# Nanobody design against a Thalassovita STAS/SEC14 domain-containing protein

Target sequence: MTVSFKILAKEDIVYFRYSGHIRAGETKALLAELTVDPDYHPKLQQLADFTEVISVELDYAKAMQAMRTTLAELKQVDYPPTPIYLAPTDVAMSFAKMICHLWDGLPMPQPIICETTDEALRFLDDPDGTLRQVISSPLLH

Starting nanobody: EVQLVESGGGLVQTGDSLRLSCAASGSNFDDYDFAWFRQAPGKQRELVARVFDDDSISYADFAKVRFTISRDTAKQTVYLQMSSLRPEDTAVYYCAVISLFLRYWGQGTQVTVSS

Predicted complex (target, then binder):
Amino acid sequence: MTVSFKILAKEDIVYFRYSGHIRAGETKALLAELTVDPDYHPKLQQLADFTEVISVELDYAKAMQAMRTTLAELKQVDYPPTPIYLAPTDVAMSFAKMICHLWDGLPMPQPIICETTDEALRFLDDPDGTLRQVISSPLLH
Amino acid sequence: EVQLVESGGGLVQTGDSLRLSCAASGSNFDDYDFAWFRQAPGKQRELVARVFDDDSISYADFAKVRFTISRDTAKQTVYLQMSSLRPEDTAVYYCAVISLFLRYWGQGTQVTVSS
Repeated sequence: MTVSFKILAKEDIVYFRYSGHIRAGETKALLAELTVDPDYHPKLQQLADFTEVISVELDYAKAMQAMRTTLAELKQVDYPPTPIYLAPTDVAMSFAKMICHLWDGLPMPQPIICETTDEALRFLDDPDGTLRQVISSPLLH
Repeated sequence: EVQLVESGGGLVQTGDSLRLSCAASGSNFDDYDFAWFRQAPGKQRELVARVFDDDSISYADFAKVRFTISRDTAKQTVYLQMSSLRPEDTAVYYCAVISLFLRYWGQGTQVTVSS
């Protein structure tokens, strides 16, 4: 699987790892698993790690559908936390910027793009260093 | 905002079939992902089945042979058809809209399966 997540319930953070050749549809499957996870709730702080992304297949029709759904949902809830993106490579940065551009104008704060782990951790509450260890780990458990 | 009202629960015998209904109020029925959950006494609420906005379907392992989820847009209703019911299926069954930002729950309907 090229996209995975880990919920750090104590830290109130969900960490996403993207790796390899990201195909259209994998994000939907990931969100289906995430939304029924017993530790998930919509106000989790989010870190999306694009460090290992090699390529991205974008399906414009699916992106537009996701945006329409997101807009409809955001009208029904209070503001979600600002997403943090970790994008230390040129490919990761291009992907992060593309996502930000697709969501521009939504009633939520623009995601914050960081180039280093230290930058990203400044926006997140990780007093015990658990998230830092997860970011460095080759496997999510 | 969406309101969900379950119906169709009751007392049945082992081996019986039962169809649960979930009437959804509000606009955008086709845009929602619907799920059935159940909660037996003293246990955590568990997923039974989902139907996604693109009509794809997912089942928990215990449900995939005996239960069928479906939806009818014209009636704005989601169904759970349960067959070959067992005492272990005794629970309160909940209809839900579960997505990245939305978590709406119905009141639940009791299903009791006697031996």

The site on this STAS/SEC14 domain-containing protein spanned two helical stretches, one bearing target Lys28, Ala32, Thr35 and Val36, the other Glu73, Leu74 and Gln76, plus a loop with Tyr40 and Pro42. The nanobody's CDR2 lay against the first stretch, and CDR3 reached all three parts. Numbering is sequential along each chain and follows no antibody scheme.

Every structure and binding effect described here was predicted by computation, not measured. Each candidate was compared with its parent, the best design up to that point.

## 1. D31I/S56T

Neither binder Asp31 in CDR1 nor Ser56 in CDR2 had a steady target contact. The pair was expected to help, and this candidate became the parent. Ile31 grazed target Thr69 and Ala72, while Thr56 stayed free. Binder Tyr32 gained a hydrogen bond to target Gln76, and binder Phe101 lost its backbone bond to target Glu73. A nonpolar residue may have suited that helical surface better than aspartate, though neither change was tested alone.

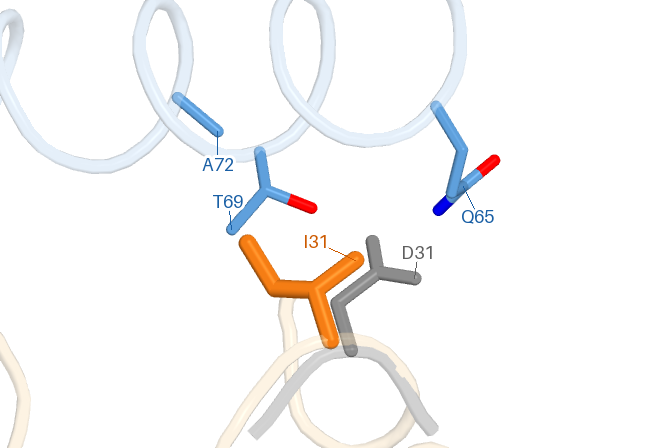
D31I near target Gln65, Thr69 and Ala72, with the old side chain gray, the new one orange and target residues blue. Each close-up shows one of several predicted models, with close polar atoms joined by dashes; the text counts only contacts that most of the models share.

## 2. I31L/R103V

Binder Ile31 brushed target Thr69 and Ala72; Arg103 in CDR3 hydrogen-bonded to the backbone of target Thr35 and rested on Pro42. These changes were expected to hurt badly. No reliable pose emerged, but valine's side chain could not have supplied arginine's reach or hydrogen bond.

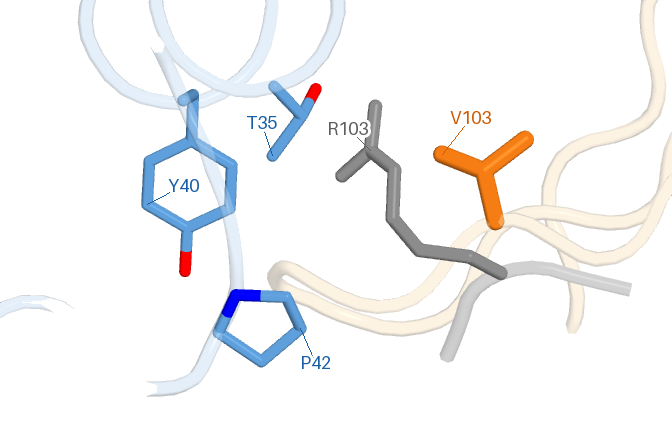
R103V laid onto the parent's pose, beside target Thr35, Tyr40 and Pro42.

## 3. F29I/L100F

Binder Phe29 in CDR1 had no steady contact. Leu100 in CDR3 lay against target Leu31 and Tyr40, bonding to the latter through its own backbone. The combination was expected to hurt considerably. Yet Phe100 kept those contacts and added target Leu34 and Gln46, while binder Ile29 stayed clear, so the contacts did not explain the result.

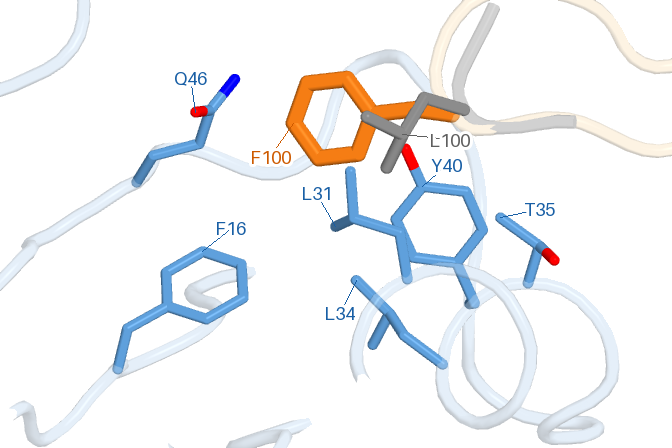
L100F among target Phe16, Leu31, Leu34, Tyr40 and Gln46.

## 4. L100F/L102S

In CDR3, Leu100 touched target Leu31 and Tyr40, and binder Leu102 covered target Glu73 and Gln76. Replacing both was expected to hurt a great deal. Phe100 again packed more widely and Ser102 hydrogen-bonded to target Glu73, while binder Ser27 took over from Tyr104 in bonding to target Gln76. These exchanges offered no clear cause.

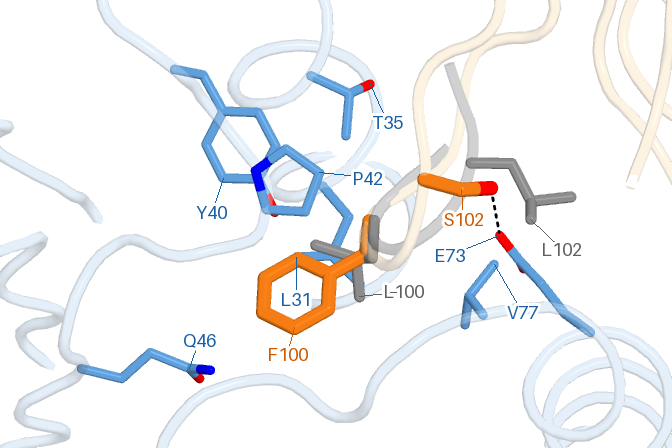
L100F/L102S with target Leu31, Tyr40, Gln46 and Glu73.

## 5. R50F/F52L/L100Q/L102F

In CDR2, Arg50 hydrogen-bonded to target Thr35 and the backbone of Ala32, which binder Phe52 also touched. The CDR3 leucines met target Leu31, Tyr40, Glu73 and Gln76. This set was expected to hurt. Phe50, Leu52 and Phe102 all found packing, but Arg50's bonds vanished and Gln100 kept only the backbone bond. Giving up polar bonds at 50 and nonpolar packing at 100 may have been the cost.

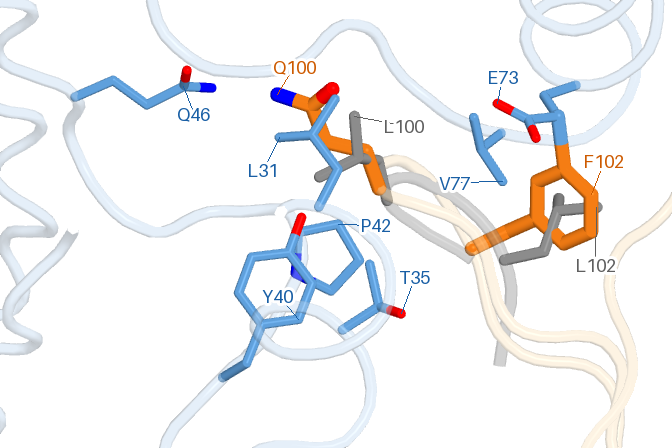
L100Q/L102F with target Leu31, Tyr40 and Glu73.

## 6. Y32I/S99R/L102W/Y104G

Binder Tyr32 and Tyr104 hydrogen-bonded to target Gln76, binder Ser99 bonded to target Glu73, and binder Leu102 touched both partners. The changes were expected to hurt severely, and the nanobody could not be placed with confidence. Two bulky new residues may have crowded the helix just as both tyrosine bonds were removed.

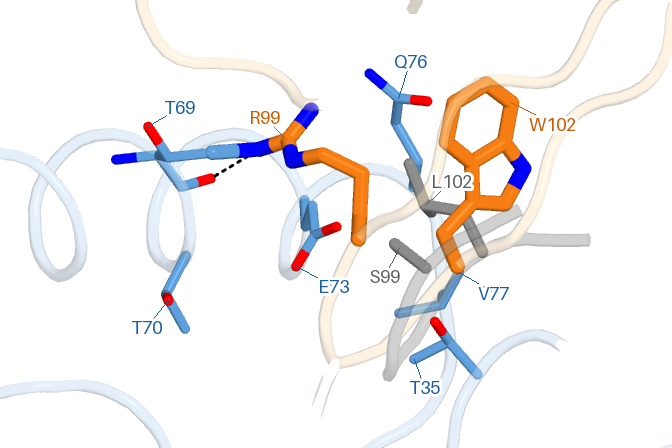
S99R/L102W near target Thr70, Glu73, Gln76 and Val77.

## 7. Y32F/R50Y/L102D/R103Y

Binder Tyr32 bonded to target Gln76, binder Leu102 leaned on target Glu73 and Gln76, and both arginines bonded to target Thr35. Together the replacements were expected to hurt greatly. With no dependable pose, the cause was uncertain, but removing two positive charges and placing aspartate near target Glu73 could have been unfavorable.

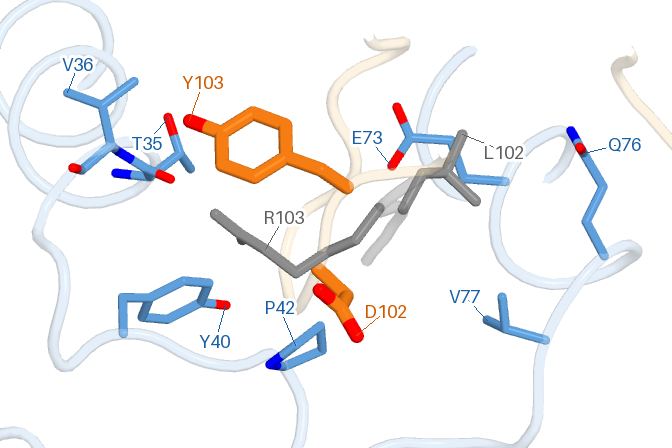
R103Y/L102D laid onto the parent's pose, with target Thr35, Pro42, Glu73 and Gln76.

## 8. R50Y/I98L/R103D/Y104W

Binder Arg50, Ile98 and Arg103 converged on target Thr35, while binder Tyr104 bonded to target Gln76. This set was expected to hurt heavily and gave no trustworthy pose. Aspartate cannot donate a hydrogen bond to a backbone carbonyl as arginine does, which was one plausible liability.

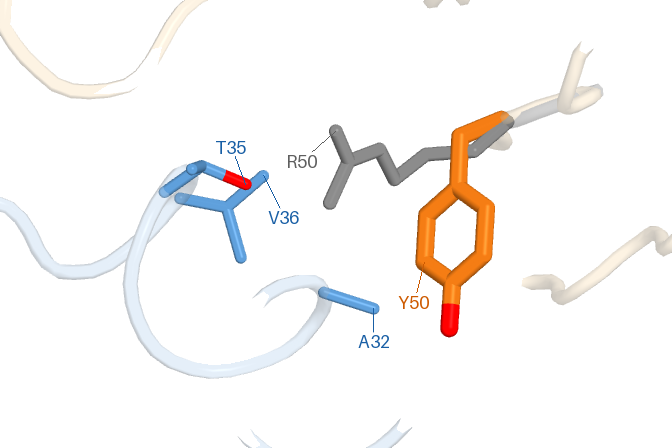
R50Y laid onto the parent's pose, beside target Ala32, Thr35 and Val36.

## 9. F29I/D53R/L100F/R103K

Binder Phe29 had no steady partner, and Asp53 in CDR2 formed a salt bridge with target Lys28. Binder Leu100 met target Leu31 and Tyr40, and binder Arg103 held target Thr35 and Pro42. The four changes were expected to help, and all were carried forward.

Arg53 switched helices to form a salt bridge with target Glu73. Phe100 nestled among target Phe16, Leu31, Leu34, Tyr40 and Gln46, while Lys103 bonded to the target Tyr40 backbone and stayed on Pro42. Candidate 3 had carried F29I/L100F on the same parent, so D53R/R103K jointly made the difference, perhaps by anchoring the binder on both sides of the site.

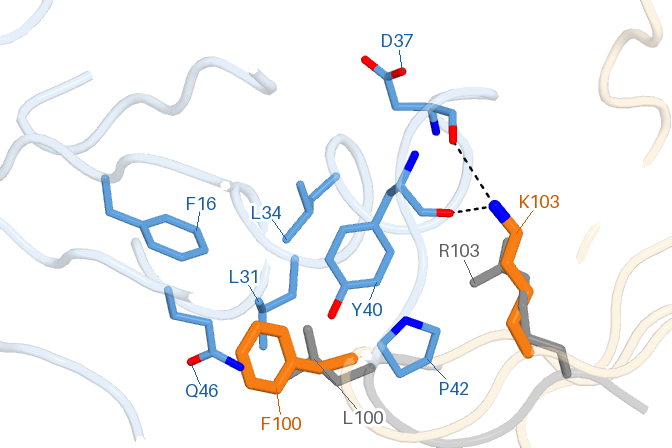
L100F/R103K with target Phe16, Leu31, Leu34, Tyr40 and Pro42.

## 10. R53K/S99T/F100L/F101K

Binder Arg53 and Ser99 engaged target Glu73, and Phe100 occupied the patch around target Leu34. Binder Phe101 lay on target Glu73, Leu74, Val77 and Met108. Altering all four was expected to hurt sharply, and no convincing pose was found. A charged lysine probably fitted poorly in Phe101's largely nonpolar surroundings.

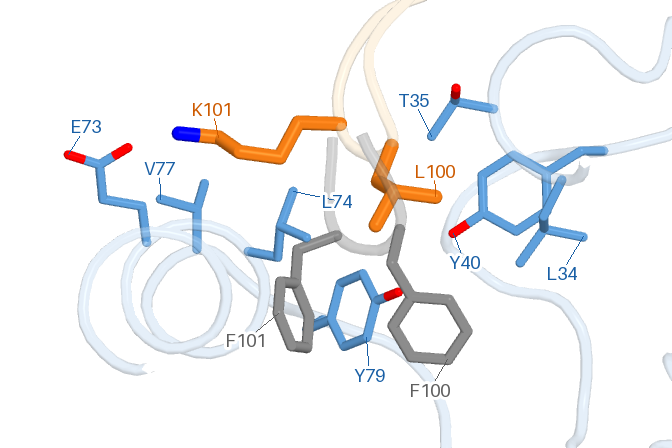
F100L/F101K near target Leu34, Tyr40, Glu73, Leu74 and Val77.

## 11. F34N/S58N/I98V/L102S

Binder Phe34 in CDR1 and Ser58 in CDR2 lacked steady contacts. In CDR3, Ile98 pressed on target Thr35, and Leu102 on target Glu73, Gln76 and Val77. The set was expected to help and gave the new parent. Neither asparagine engaged the target, Val98 only skimmed target Thr35, and Ser102 hydrogen-bonded to target Glu73, against which binder Tyr32 now settled. That bond may have contributed, but it had also formed in candidate 4, so any benefit seemed to depend on context.

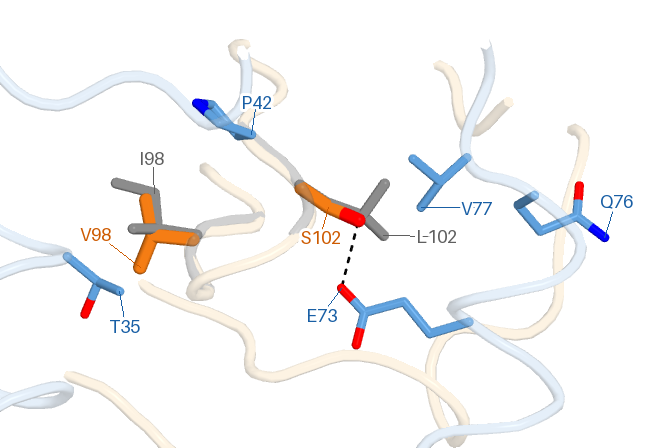
L102S/I98V with target Thr35, Glu73, Gln76 and Val77.

## 12. Y32G/S102A

Binder Tyr32 lay against target Glu73, to which binder Ser102 hydrogen-bonded. Trimming both was expected to hurt substantially. Gly32 had no steady contact, Ala102 merely brushed target Pro42, and binder Arg53 and Ser99 also let go of Glu73. The residues around this glutamate may have held one another in place.

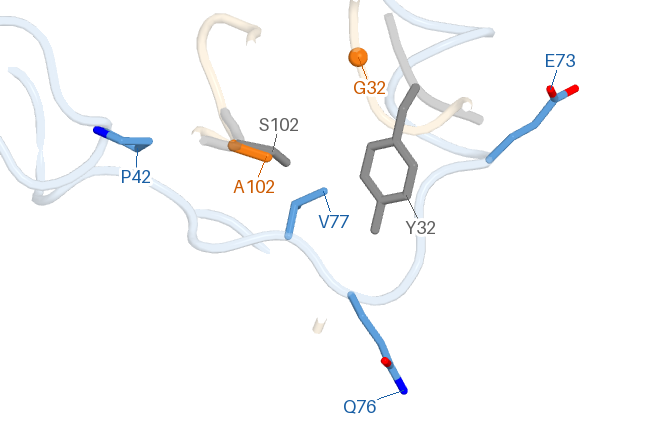
S102A/Y32G with target Pro42, Glu73 and Gln76.

## 13. Y32D/T56S

Binder Tyr32 rested on target Glu73, and binder Thr56 just reached target Lys28. The pair was expected to hurt badly. The pose shifted, leaving Asp32 grazing target Leu74, Ser56 without a partner and binder Ser99 without its Glu73 bond. Losing the ring and adding an acid near the glutamate was a likely cause.

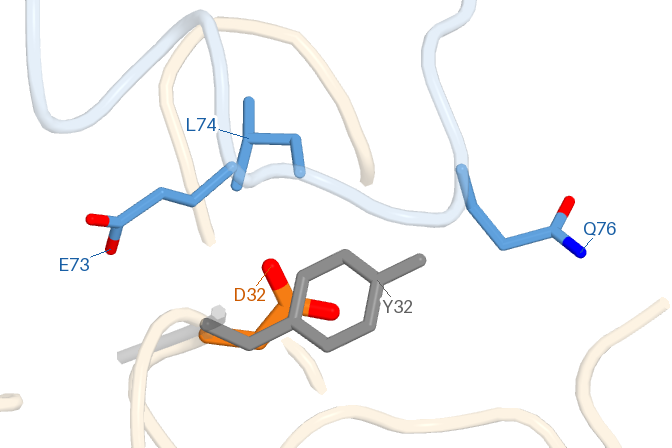
Y32D beside target Glu73, Leu74 and Gln76.

## 14. D30G/I31L/R53K/F100I

Binder Asp30 had no steady contact, Ile31 sat on target Ala72 and Glu73, and binder Arg53 paired with that glutamate. Binder Phe100 touched target Leu31, Leu34, Tyr40 and Gln46. These changes were expected to hurt markedly. Lys53 moved to target Thr70, Ile100 repacked against target Leu31, Thr35 and Leu71, and binder Tyr32, Ser99 and Phe101 all left Glu73. Although the binder's new Leu31 still touched the glutamate, the thinner network around it probably mattered.

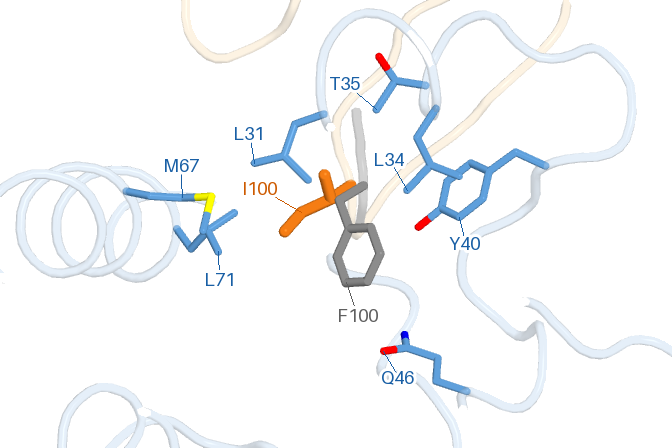
F100I among target Leu31, Leu34, Thr35, Tyr40 and Leu71.

## 15. I31V/R53P/F100H/F101Y

Binder Ile31, Arg53 and Phe101 all met target Glu73, with Phe101 also reaching target Leu74, Trp103 and Met108. Binder Phe100 sat by target Leu34 and Tyr40. The substitutions were expected to hurt severely, and the pose remained uncertain. Proline could not form the salt bridge, and more polar rings may have suited the two hydrophobic patches poorly.

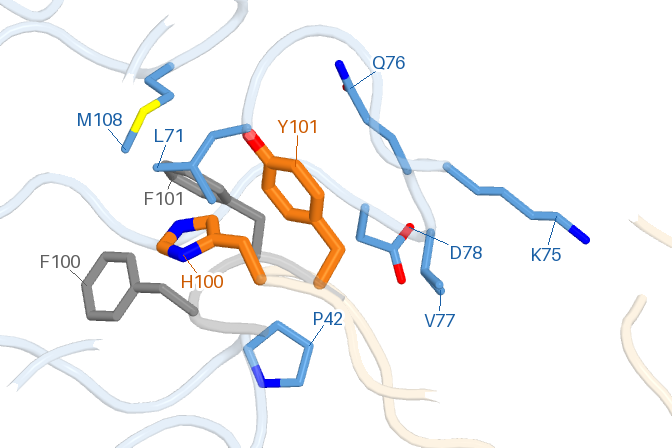
F101Y/F100H with target Pro42, Leu71, Val77 and Met108.

## 16. I31L/R53K/D55G/F100V

Binder Ile31 and Arg53 contacted target Glu73, Asp55 in CDR2 had no steady partner, and binder Phe100 spanned target Leu31, Leu34, Tyr40 and Gln46. This combination was expected to hurt a great deal. The binder's Leu31 made only glancing contact, Lys53 lost the salt bridge, and Val100 kept its backbone bond but packed only against target Leu31. Both the lost charge pair and the reduced packing could have contributed.

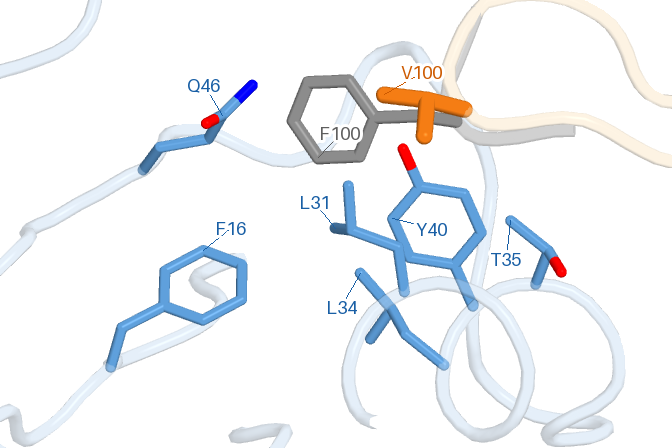
F100V among target Phe16, Leu31, Leu34, Tyr40 and Gln46.

## 17. I31L/F100V

Binder Ile31 lay on target Ala72 and Glu73, and binder Phe100 on target Leu31, Leu34, Tyr40 and Gln46. The two changes were expected to hurt greatly. The binder's Leu31 moved to target Gln76, and Val100 again packed only against target Leu31. The setback thus did not require R53K or D55G. Valine was probably too small for the patch, though I31L could have shared the blame.

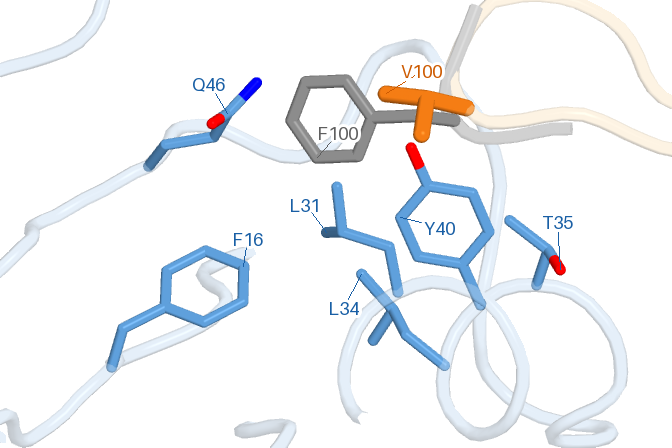
F100V with target Leu31, Leu34, Thr35, Tyr40 and Gln46.

## The resulting design

Candidate 11 was the best overall, carrying F29I/D31I/F34N/D53R/S56T/S58N/I98V/L100F/L102S/R103K. Relative to the start, these changes were expected to help greatly, although the interface was predicted with only moderate confidence.

Final nanobody: EVQLVESGGGLVQTGDSLRLSCAASGSNIDIYDNAWFRQAPGKQRELVARVFRDDTINYADFAKVRFTISRDTAKQTVYLQMSSLRPEDTAVYYCAVVSFFSKYWGQGTQVTVSS

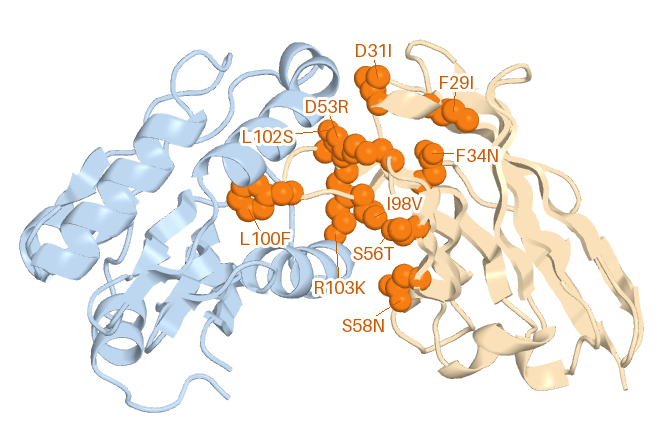
The whole final complex, with the target pale blue, the binder pale orange and side chains that differ from the start as orange spheres.

## What the target wants from a binder

The predictions favored surrounding target Glu73 with binder partners: arginine at 53 for a salt bridge, serines at 99 and 102 for hydrogen bonds, and Ile31 and Tyr32 for packing. They also favored large nonpolar side chains in CDR3, with binder Phe100 against target Leu31, Leu34 and Tyr40, and binder Phe101 against target Leu74, Trp103 and Met108. Phenylalanine at 100 came out ahead only alongside Arg53 and Lys103.

Elsewhere, the favored design used long, basic hydrogen-bond donors: binder Arg50 for target Ala32 and Thr35, and binder Lys103 for the target backbone at Asp37 and Tyr40. Binder Asp54 paired with target Lys28, and framework Phe37 and Leu47 covered target Val36.

The predictions disfavored small or polar residues at binder 100, polar or charged ones at 101, replacing Tyr32 or Arg50, losing the positive charge at 103, and placing acids near target Glu73. Because every candidate combined changes, each single-position preference remained an inference.